Engineer: The site on this target, a MarR family transcriptional regulator from Stappiaceae, mixes charged side chains with greasy ones. How does a small helical binder satisfy both kinds of chemistry?

The target is: MSATQYETLGFVLADLSRLFRKHFEAGLLKSGIGLTPGAARALAYAYVYEGMRQRDLAERMGVEPMTLVGFLDQLEGKGLIERAADPNDRRCKLIRATAKAEATIADIREVGASVRSVATEGMDAEEVETLRLTLLHLRDKLLAKPANAAKRSKVPELEGSA

The starting 84-residue minibinder is: MSEYERLLEEAKNSDDPEEVDMLIDKMIRIIEEEWDTEAIKLQEEGVELKEALEKALEKVVEKHELLEEVLEYLEDIIDLVKNN

Folding the sequences together gives this model.
């Protein structure tokens, strides 16, 4: 009982993030999709967060901005994503997956579904949904309080992300 | 001094288990990003994905001094890439 009290929420979330990434990488290598794990994650994120600013996407993924540029360059070269100037701030790029990406995204999502099935084995659907909503609450609280506000808040916020 | 080397020195000099875990996570993320980026470069040069991942992993692993905790994380990935 008491030993697990030393695994703070932060420790547990970091471990889970690494374990989810490891299992996703394993599934991706078996899938034959032809993308590196990072490029595949970038495509999946671009699909889920359609129209997100490139810099916000890097932050959401937890990768360095220049690393994301490399992923997006490859994906764009394959016709799987598009970058367009943000009509409300032309210094920013908006990212979206293309129609050509639909089959690849479906395969990536199947890999993700398999990982989630392993992770949630033994939980009923209500438990899984409650967990998802709880994690979304934590995310929303942290998104509302930027850790590095100085770089992101020197000018008024232009508009919220989708 | 590279960001990875800085994190490594901080981890070696820290007695705080929570700080060490955070530093290990950051080192793992750097390795993963460097691995992925190198593999993409090799793919663009015409190397097949599996071989690109193998070569990229060898290069990144040889480049860095690996703490035991980082190596333990990477061992499963190394086995997966070589056996897949």
């Amino acid at each position: 009982m008491s030993a697990t009290q030393y695994e703070t929420l932060g420790f547990v979330l970091a471990d889970l993030s690494r374990l989810f990434r490891k299992h996703f990488e394993a599934g991706l290598l078996k899938s034959g999709i032809g993308l590196t794990p990072g490029a595949a994650r970038a495509l999946a994120y671009a699909y889920v967060y359609e129209g997100m600013r490139q810099r916000d996407l890097a932050e959401r993924m937890g990768v360095e901005p220049m690393t994301l540029v490399g992923f997006l360059d490859q994906l764009e070269g394959k016709g799987l994503i598009e970058r367009a100037a943000d009509p409300n701030d032309r210094r920013c790029k908006l990212i979206r997956a293309t129609a050509k990406a639909e089959a690849t995204i479906a395969d990536i999502r199947e890999v993700g579904a398999s990982v989630r099935s392993v992770a949630t084995e033994g939980m009923d659907a209500e438990e899984v949904e409650t967990l998802r909503l709880t994690l979304l609450h934590l995310r929303d609280k942290l998104l509302a309080k930027p850790a590095n506000a100085a770089k992101r808040s020197k000018v008024p916020e232009l508009e919220g992300s989708a | 001094m590279s960001e990875y080397e800085r994190l490594l020195e901080e981890a070696k000099n820290s007695d705080d288990p929570e700080e060490v875990d955070m530093l290990i996570d950051k080192m793992i993320r750097i390795i993963e990003e460097e691995w992925d980026t190198e593999a993409i470069k090799l793919q663009e040069e015409g190397v097949e994905l599996k071989e690109a991942l193998e070569k990229a992993l060898e290069k990144v692993v040889e480049k860095h001094e690996l703490l035991e905790e980082v190596l333990e994380y990477l061992e499963d990935i190394i086995d997966l890439v070589k056996n897949n």

Analyst: Each mutation tests part of that question against the parent sequence, the best design so far. All structures and binding changes here come from computation, not experiment.

Engineer: Would I28F, in the binder's second helix, be worth keeping?

Analyst: Not especially; predicted binding barely changes. Ile28 rests against target Arg18, and the phenylalanine does the same, so the larger ring finds no new partner.

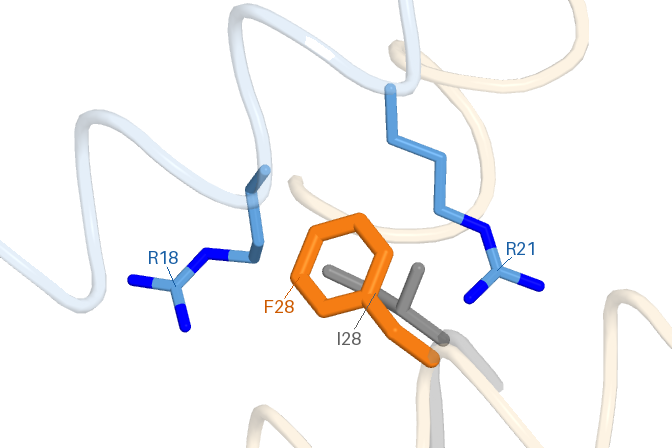
I28F near target Arg18 and Arg21, with the old side chain gray, the new one orange and target residues blue. Each close-up shows one of several predicted models, with close polar atoms joined by dashes; the text goes by what most predictions agree on, which may be fewer bonds.

Engineer: Does E32P, a turn further along, impair binding?

Analyst: Yes, predicted binding is impaired. Glu32 forms a salt bridge with target Arg21, though it also sits near the like-charged Glu25. Proline makes no lasting contact, and neighbouring binder Glu33 loses its hydrogen bonds to target Glu64 and Thr67. Proline lacks a backbone NH, so it may also disturb the helix.

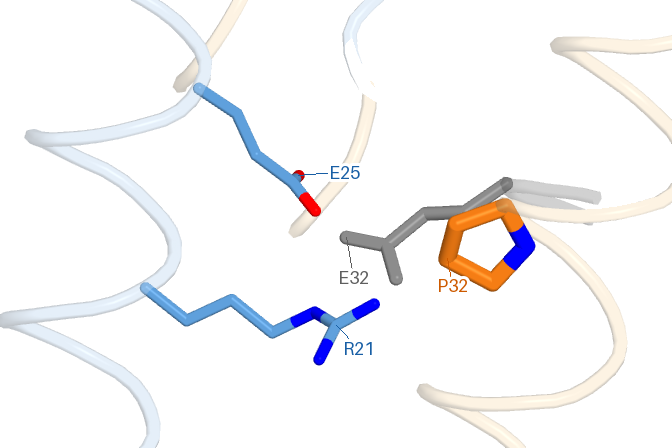
E32P with target Arg21 and Glu25.

Engineer: Does the N84Q variant, altered at the binder's C-terminus, retain less affinity than the parent sequence?

Analyst: No, it is expected to retain about the same. Asn84 only grazes target Lys30, while the longer glutamine reaches Leu29. That contact at the chain's end seems to add little.

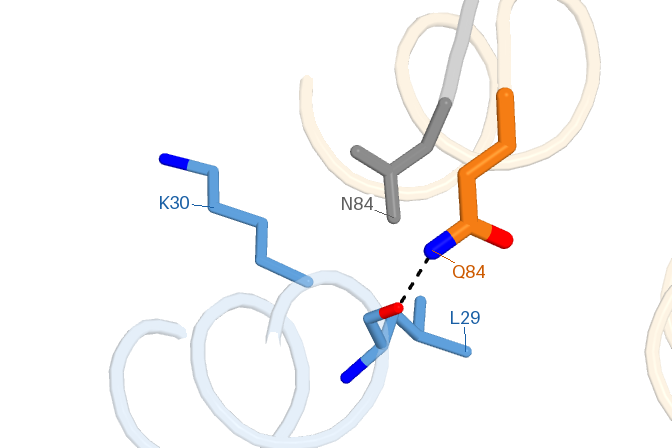
N84Q with target Leu29 and Lys30.

Engineer: Is I28K an upgrade?

Analyst: No, more of a sidegrade in the prediction. A nonpolar contact with target Arg18 gives way to a positive charge beside it, with no evident penalty. Since phenylalanine is tolerated too, position 28 seems to contribute little.

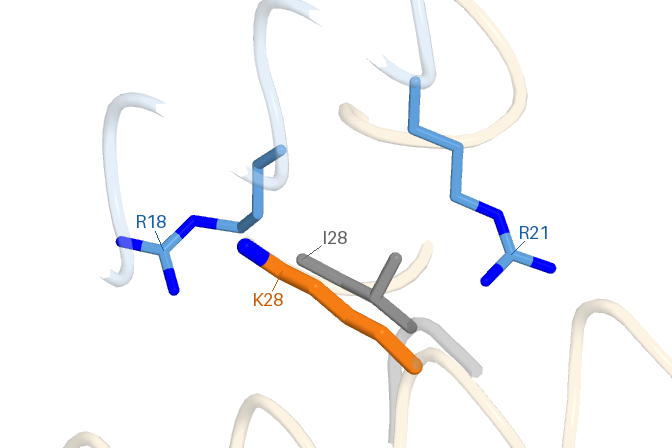
I28K with target Arg18 and Arg21.

Engineer: How would you describe the impact of D21Q, earlier in that helix?

Analyst: Positive, according to the model. Asp21 touches target Phe11 and forms a salt bridge with Arg18, but lies close to the target's negative Asp15. Glutamine keeps the Phe11 contact and hydrogen-bonds to Arg18, while binder Pro17 gains contacts with target Tyr6 and Phe11. The neutral amide probably helps by removing the repulsion while still engaging the arginine. This variant becomes the parent sequence.

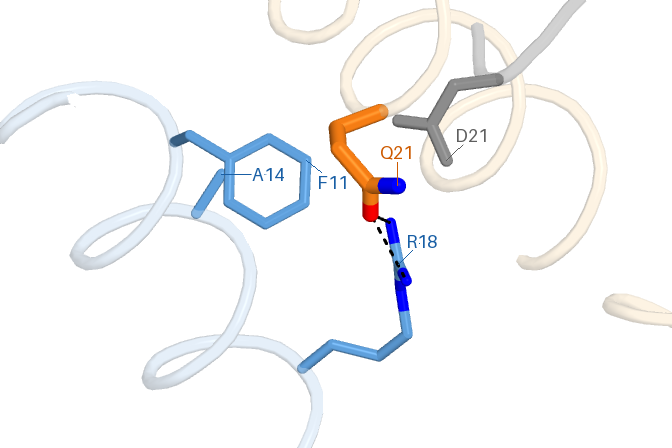
D21Q with target Phe11, Ala14 and Arg18.

Engineer: Would M22W, right next door, be worth adopting?

Analyst: No, predicted binding declines. Neither methionine nor tryptophan holds a steady target contact, so direct contacts don't explain it. Binder Pro17 and Glu18 lose touch with target Tyr6 and Phe11 respectively, which hints that the bulky ring unsettles this end of the helix.

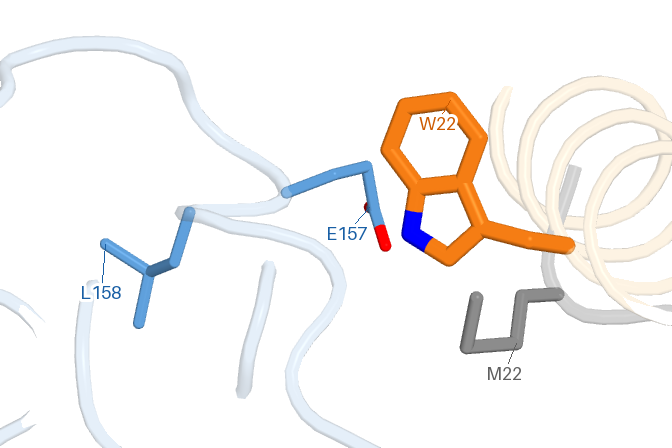
M22W with target Glu157 and Leu158.

Engineer: Does D36K, further down the second helix, impair binding?

Analyst: Yes, and the predicted loss is large. Asp36 hydrogen-bonds to target Thr36 and the backbone of Gly38, and touches Phe71. Lysine instead lies along target Leu29 and Pro37 and forms a salt bridge with Glu25. The binder shifts, and its Pro17 leaves target Tyr6 and Phe11. The new ion pair apparently cannot repay the lost hydrogen bonds and the cost of putting a charge among nonpolar groups.

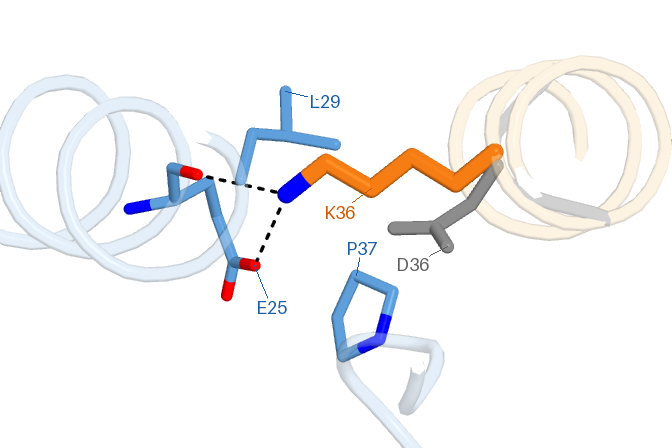
D36K with target Glu25, Leu29 and Pro37, the old binder overlaid on the new pose.

Engineer: Does the L80V variant, changed in the fourth helix, retain less affinity?

Analyst: No, its computed affinity is about the same. Leu80 covers target Lys22, His23 and Ala26, whereas valine meets Ala26, Leu29 and Lys30. One nonpolar contact patch seems to substitute for another.

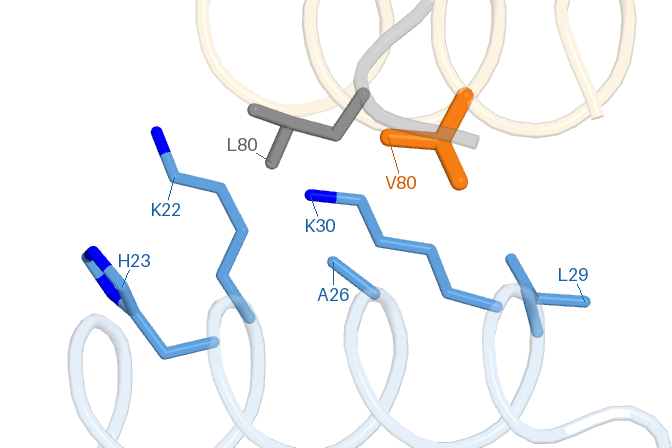
L80V with target Lys22, His23, Ala26, Leu29 and Lys30.

Engineer: Is D76S, in the same helix, an upgrade?

Analyst: No, it is predicted to be a sidegrade. Asp76 forms a salt bridge with target Lys22, and serine keeps the contact without the charge pairing. Surface salt bridges often yield little because water competes for both partners, which may apply here.

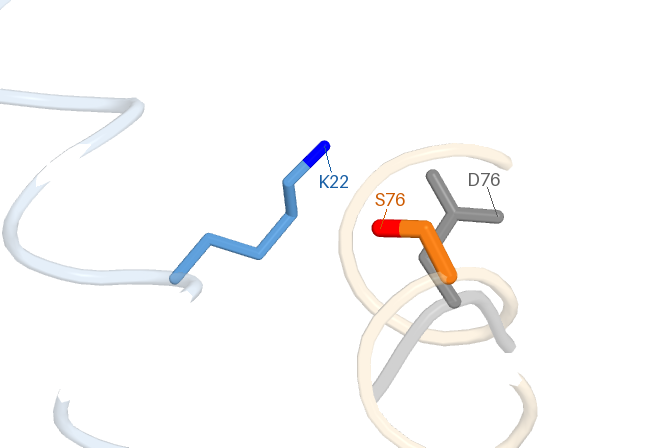
D76S with target Lys22.

Engineer: What is the impact of E33D, back in the second helix?

Analyst: Negative, the prediction says. Glu33 touches target Val63 and hydrogen-bonds to Thr67 and the backbone of Glu64. Aspartate merely touches Thr67, and binder Gln21 also loses its hydrogen bonds to target Arg18. The charge is unchanged, so the shorter reach is the likely cause.

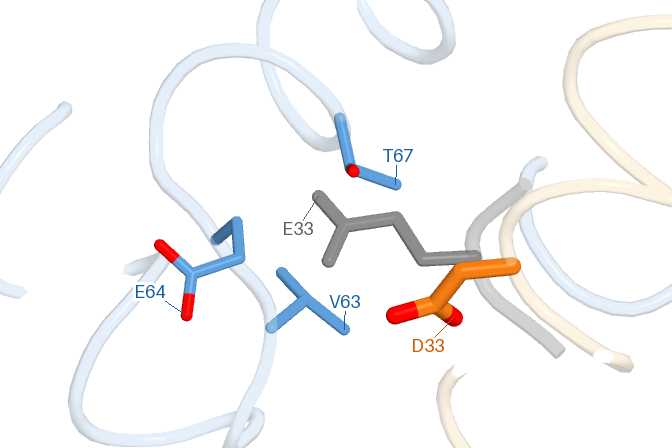
E33D with target Val63, Glu64 and Thr67.

Engineer: Would D36E be worth keeping?

Analyst: No, modelled binding declines with it. Glutamate preserves the aspartate's hydrogen bonds to target Thr36 and Gly38 and adds contact with Pro37, but brings its charge near target Glu25. That repulsion may be the cost, along with lost contacts at binder Ile40, Gln43 and Leu49.

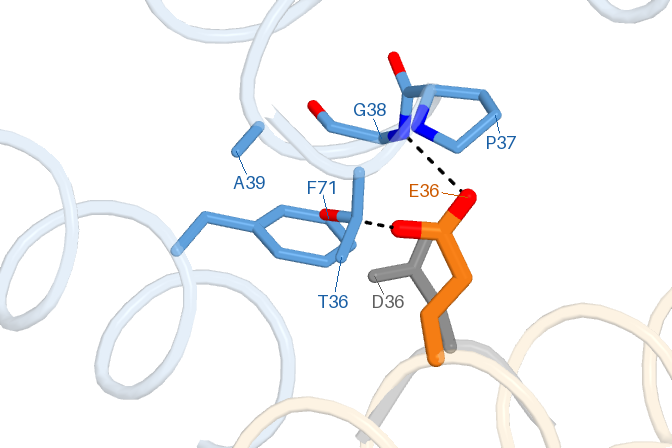
D36E with target Thr36, Pro37, Gly38, Ala39 and Phe71.

Engineer: Does Y73K, in the fourth helix, impair binding?

Analyst: Yes, it is predicted to. Tyr73 lies against target Arg18 and Lys22, and hydrogen-bonds to Arg21, Glu25 and the Lys22 backbone. Lysine holds no steady contact, and the binder shifts position. A ring with a hydroxyl can plausibly serve both the aliphatic stems and the polar groups here, while another positive charge is a poor match for these basic residues.

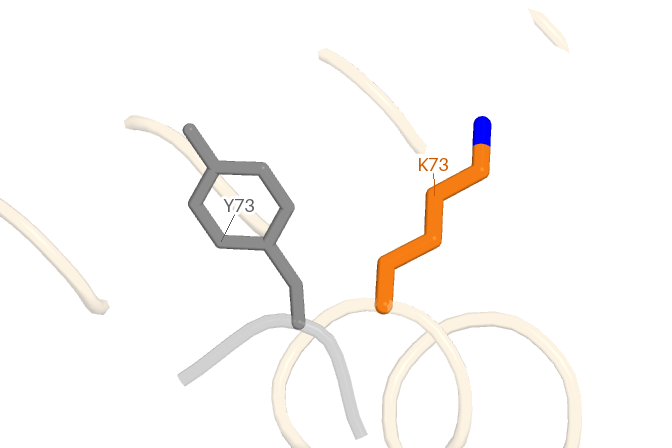
Y73K with the old binder overlaid on the new pose, and no target residue near enough to be drawn.

Engineer: Does the D36F variant retain less affinity than the parent sequence?

Analyst: No, it is predicted to hold more. Phenylalanine gives up the aspartate's hydrogen bonds and nestles against target Glu25, Leu28, Leu29, Thr36 and Pro37. The binder shifts, and its Pro17 leaves target Tyr6 and Phe11, but its Glu33 takes over the hydrogen bonds to target Thr36 and Gly38. Lysine reaches much the same patch and fares far worse, so the gain probably comes from covering it with an uncharged, hydrophobic ring. This is the new parent sequence.

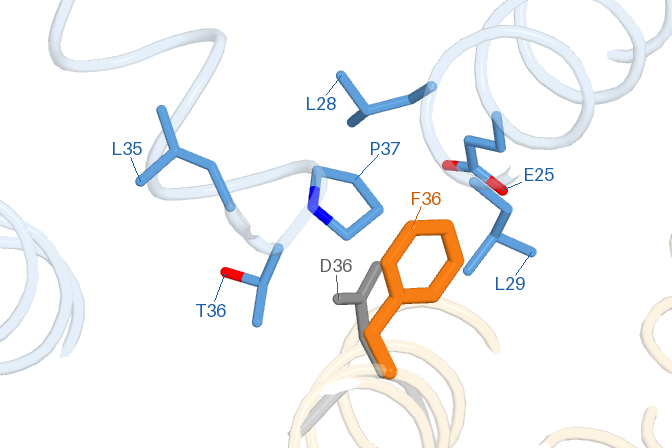
D36F with target Glu25, Leu28, Leu29, Leu35, Thr36 and Pro37, the old binder overlaid on the new pose.

Engineer: Is E33Y an upgrade?

Analyst: No, it is a large predicted downgrade. In the shifted pose, Glu33 hydrogen-bonds to target Thr36 and the Gly38 backbone and touches Phe71. Tyrosine keeps only a contact with Thr36. A carboxylate suits the exposed backbone NH groups at the start of a helix, where Gly38 sits, and the ring apparently cannot replace it.

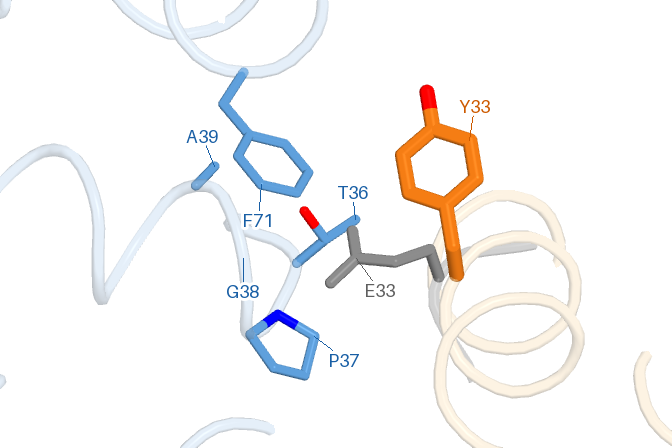
E33Y with target Thr36, Pro37, Gly38, Ala39 and Phe71.

Engineer: How would you describe the impact of E32S?

Analyst: Negligible, going by the prediction. Glu32 now touches target Pro37 and remains near the like-charged Glu25. Serine loses the Pro37 contact but hydrogen-bonds to Glu25, and these changes may cancel. This tolerance suggests that proline's trouble lies partly in the backbone, although the pose differs.

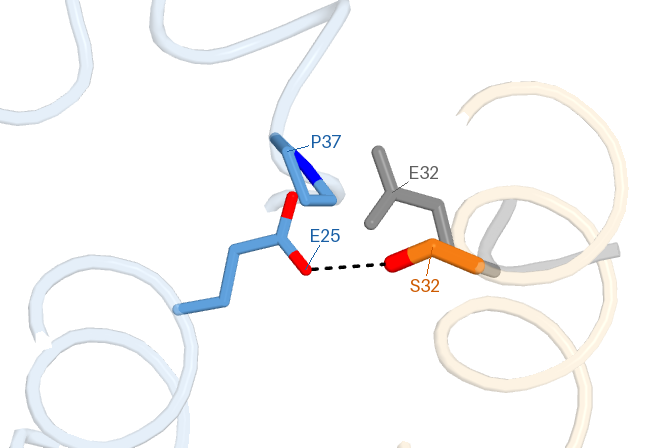
E32S with target Glu25 and Pro37.

Engineer: Which design comes out best overall?

Analyst: The one carrying D21Q and D36F. It is predicted to bind far better than the start, with a confidently modelled interface.

Its sequence is: MSEYERLLEEAKNSDDPEEVQMLIDKMIRIIEEEWFTEAIKLQEEGVELKEALEKALEKVVEKHELLEEVLEYLEDIIDLVKNN

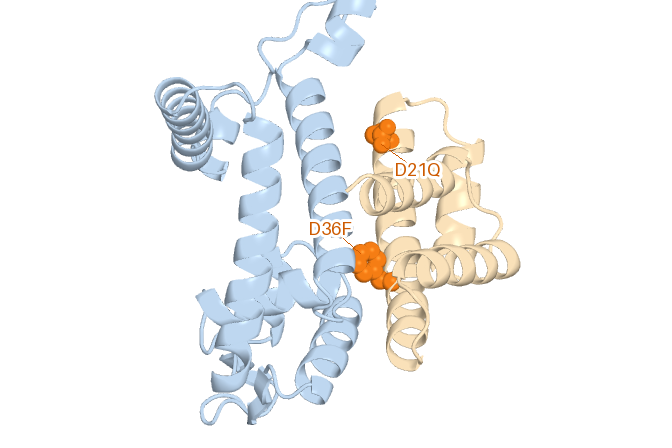
The final complex, with the target pale blue, the binder pale orange and the side chains that differ from the start as orange spheres.

Engineer: So what does this target want from a binder?

Analyst: The predictions favor hydrophobic cover around target Leu28, Leu29 and Pro37, centred on binder Phe36. Binder Trp35, Leu49, Leu53 and Val81 also meet that leucine at target position 29, while Ile77 and Leu80 cover target Ala26. They favor glutamate at binder position 33 for its reach and hydrogen bonding, and tyrosine at 73 against target Lys22 and Glu25. Neutral glutamine is preferred to aspartate at 21 in the earlier pose, though it is not among the final interface contacts.

Binder positions 28, 76, 80 and 84 tolerate the substitutions tried, and 32 accepts serine. The predictions argue against a charged side chain at 36, aspartate or tyrosine at 33, lysine at 73, proline at 32 and tryptophan at 22.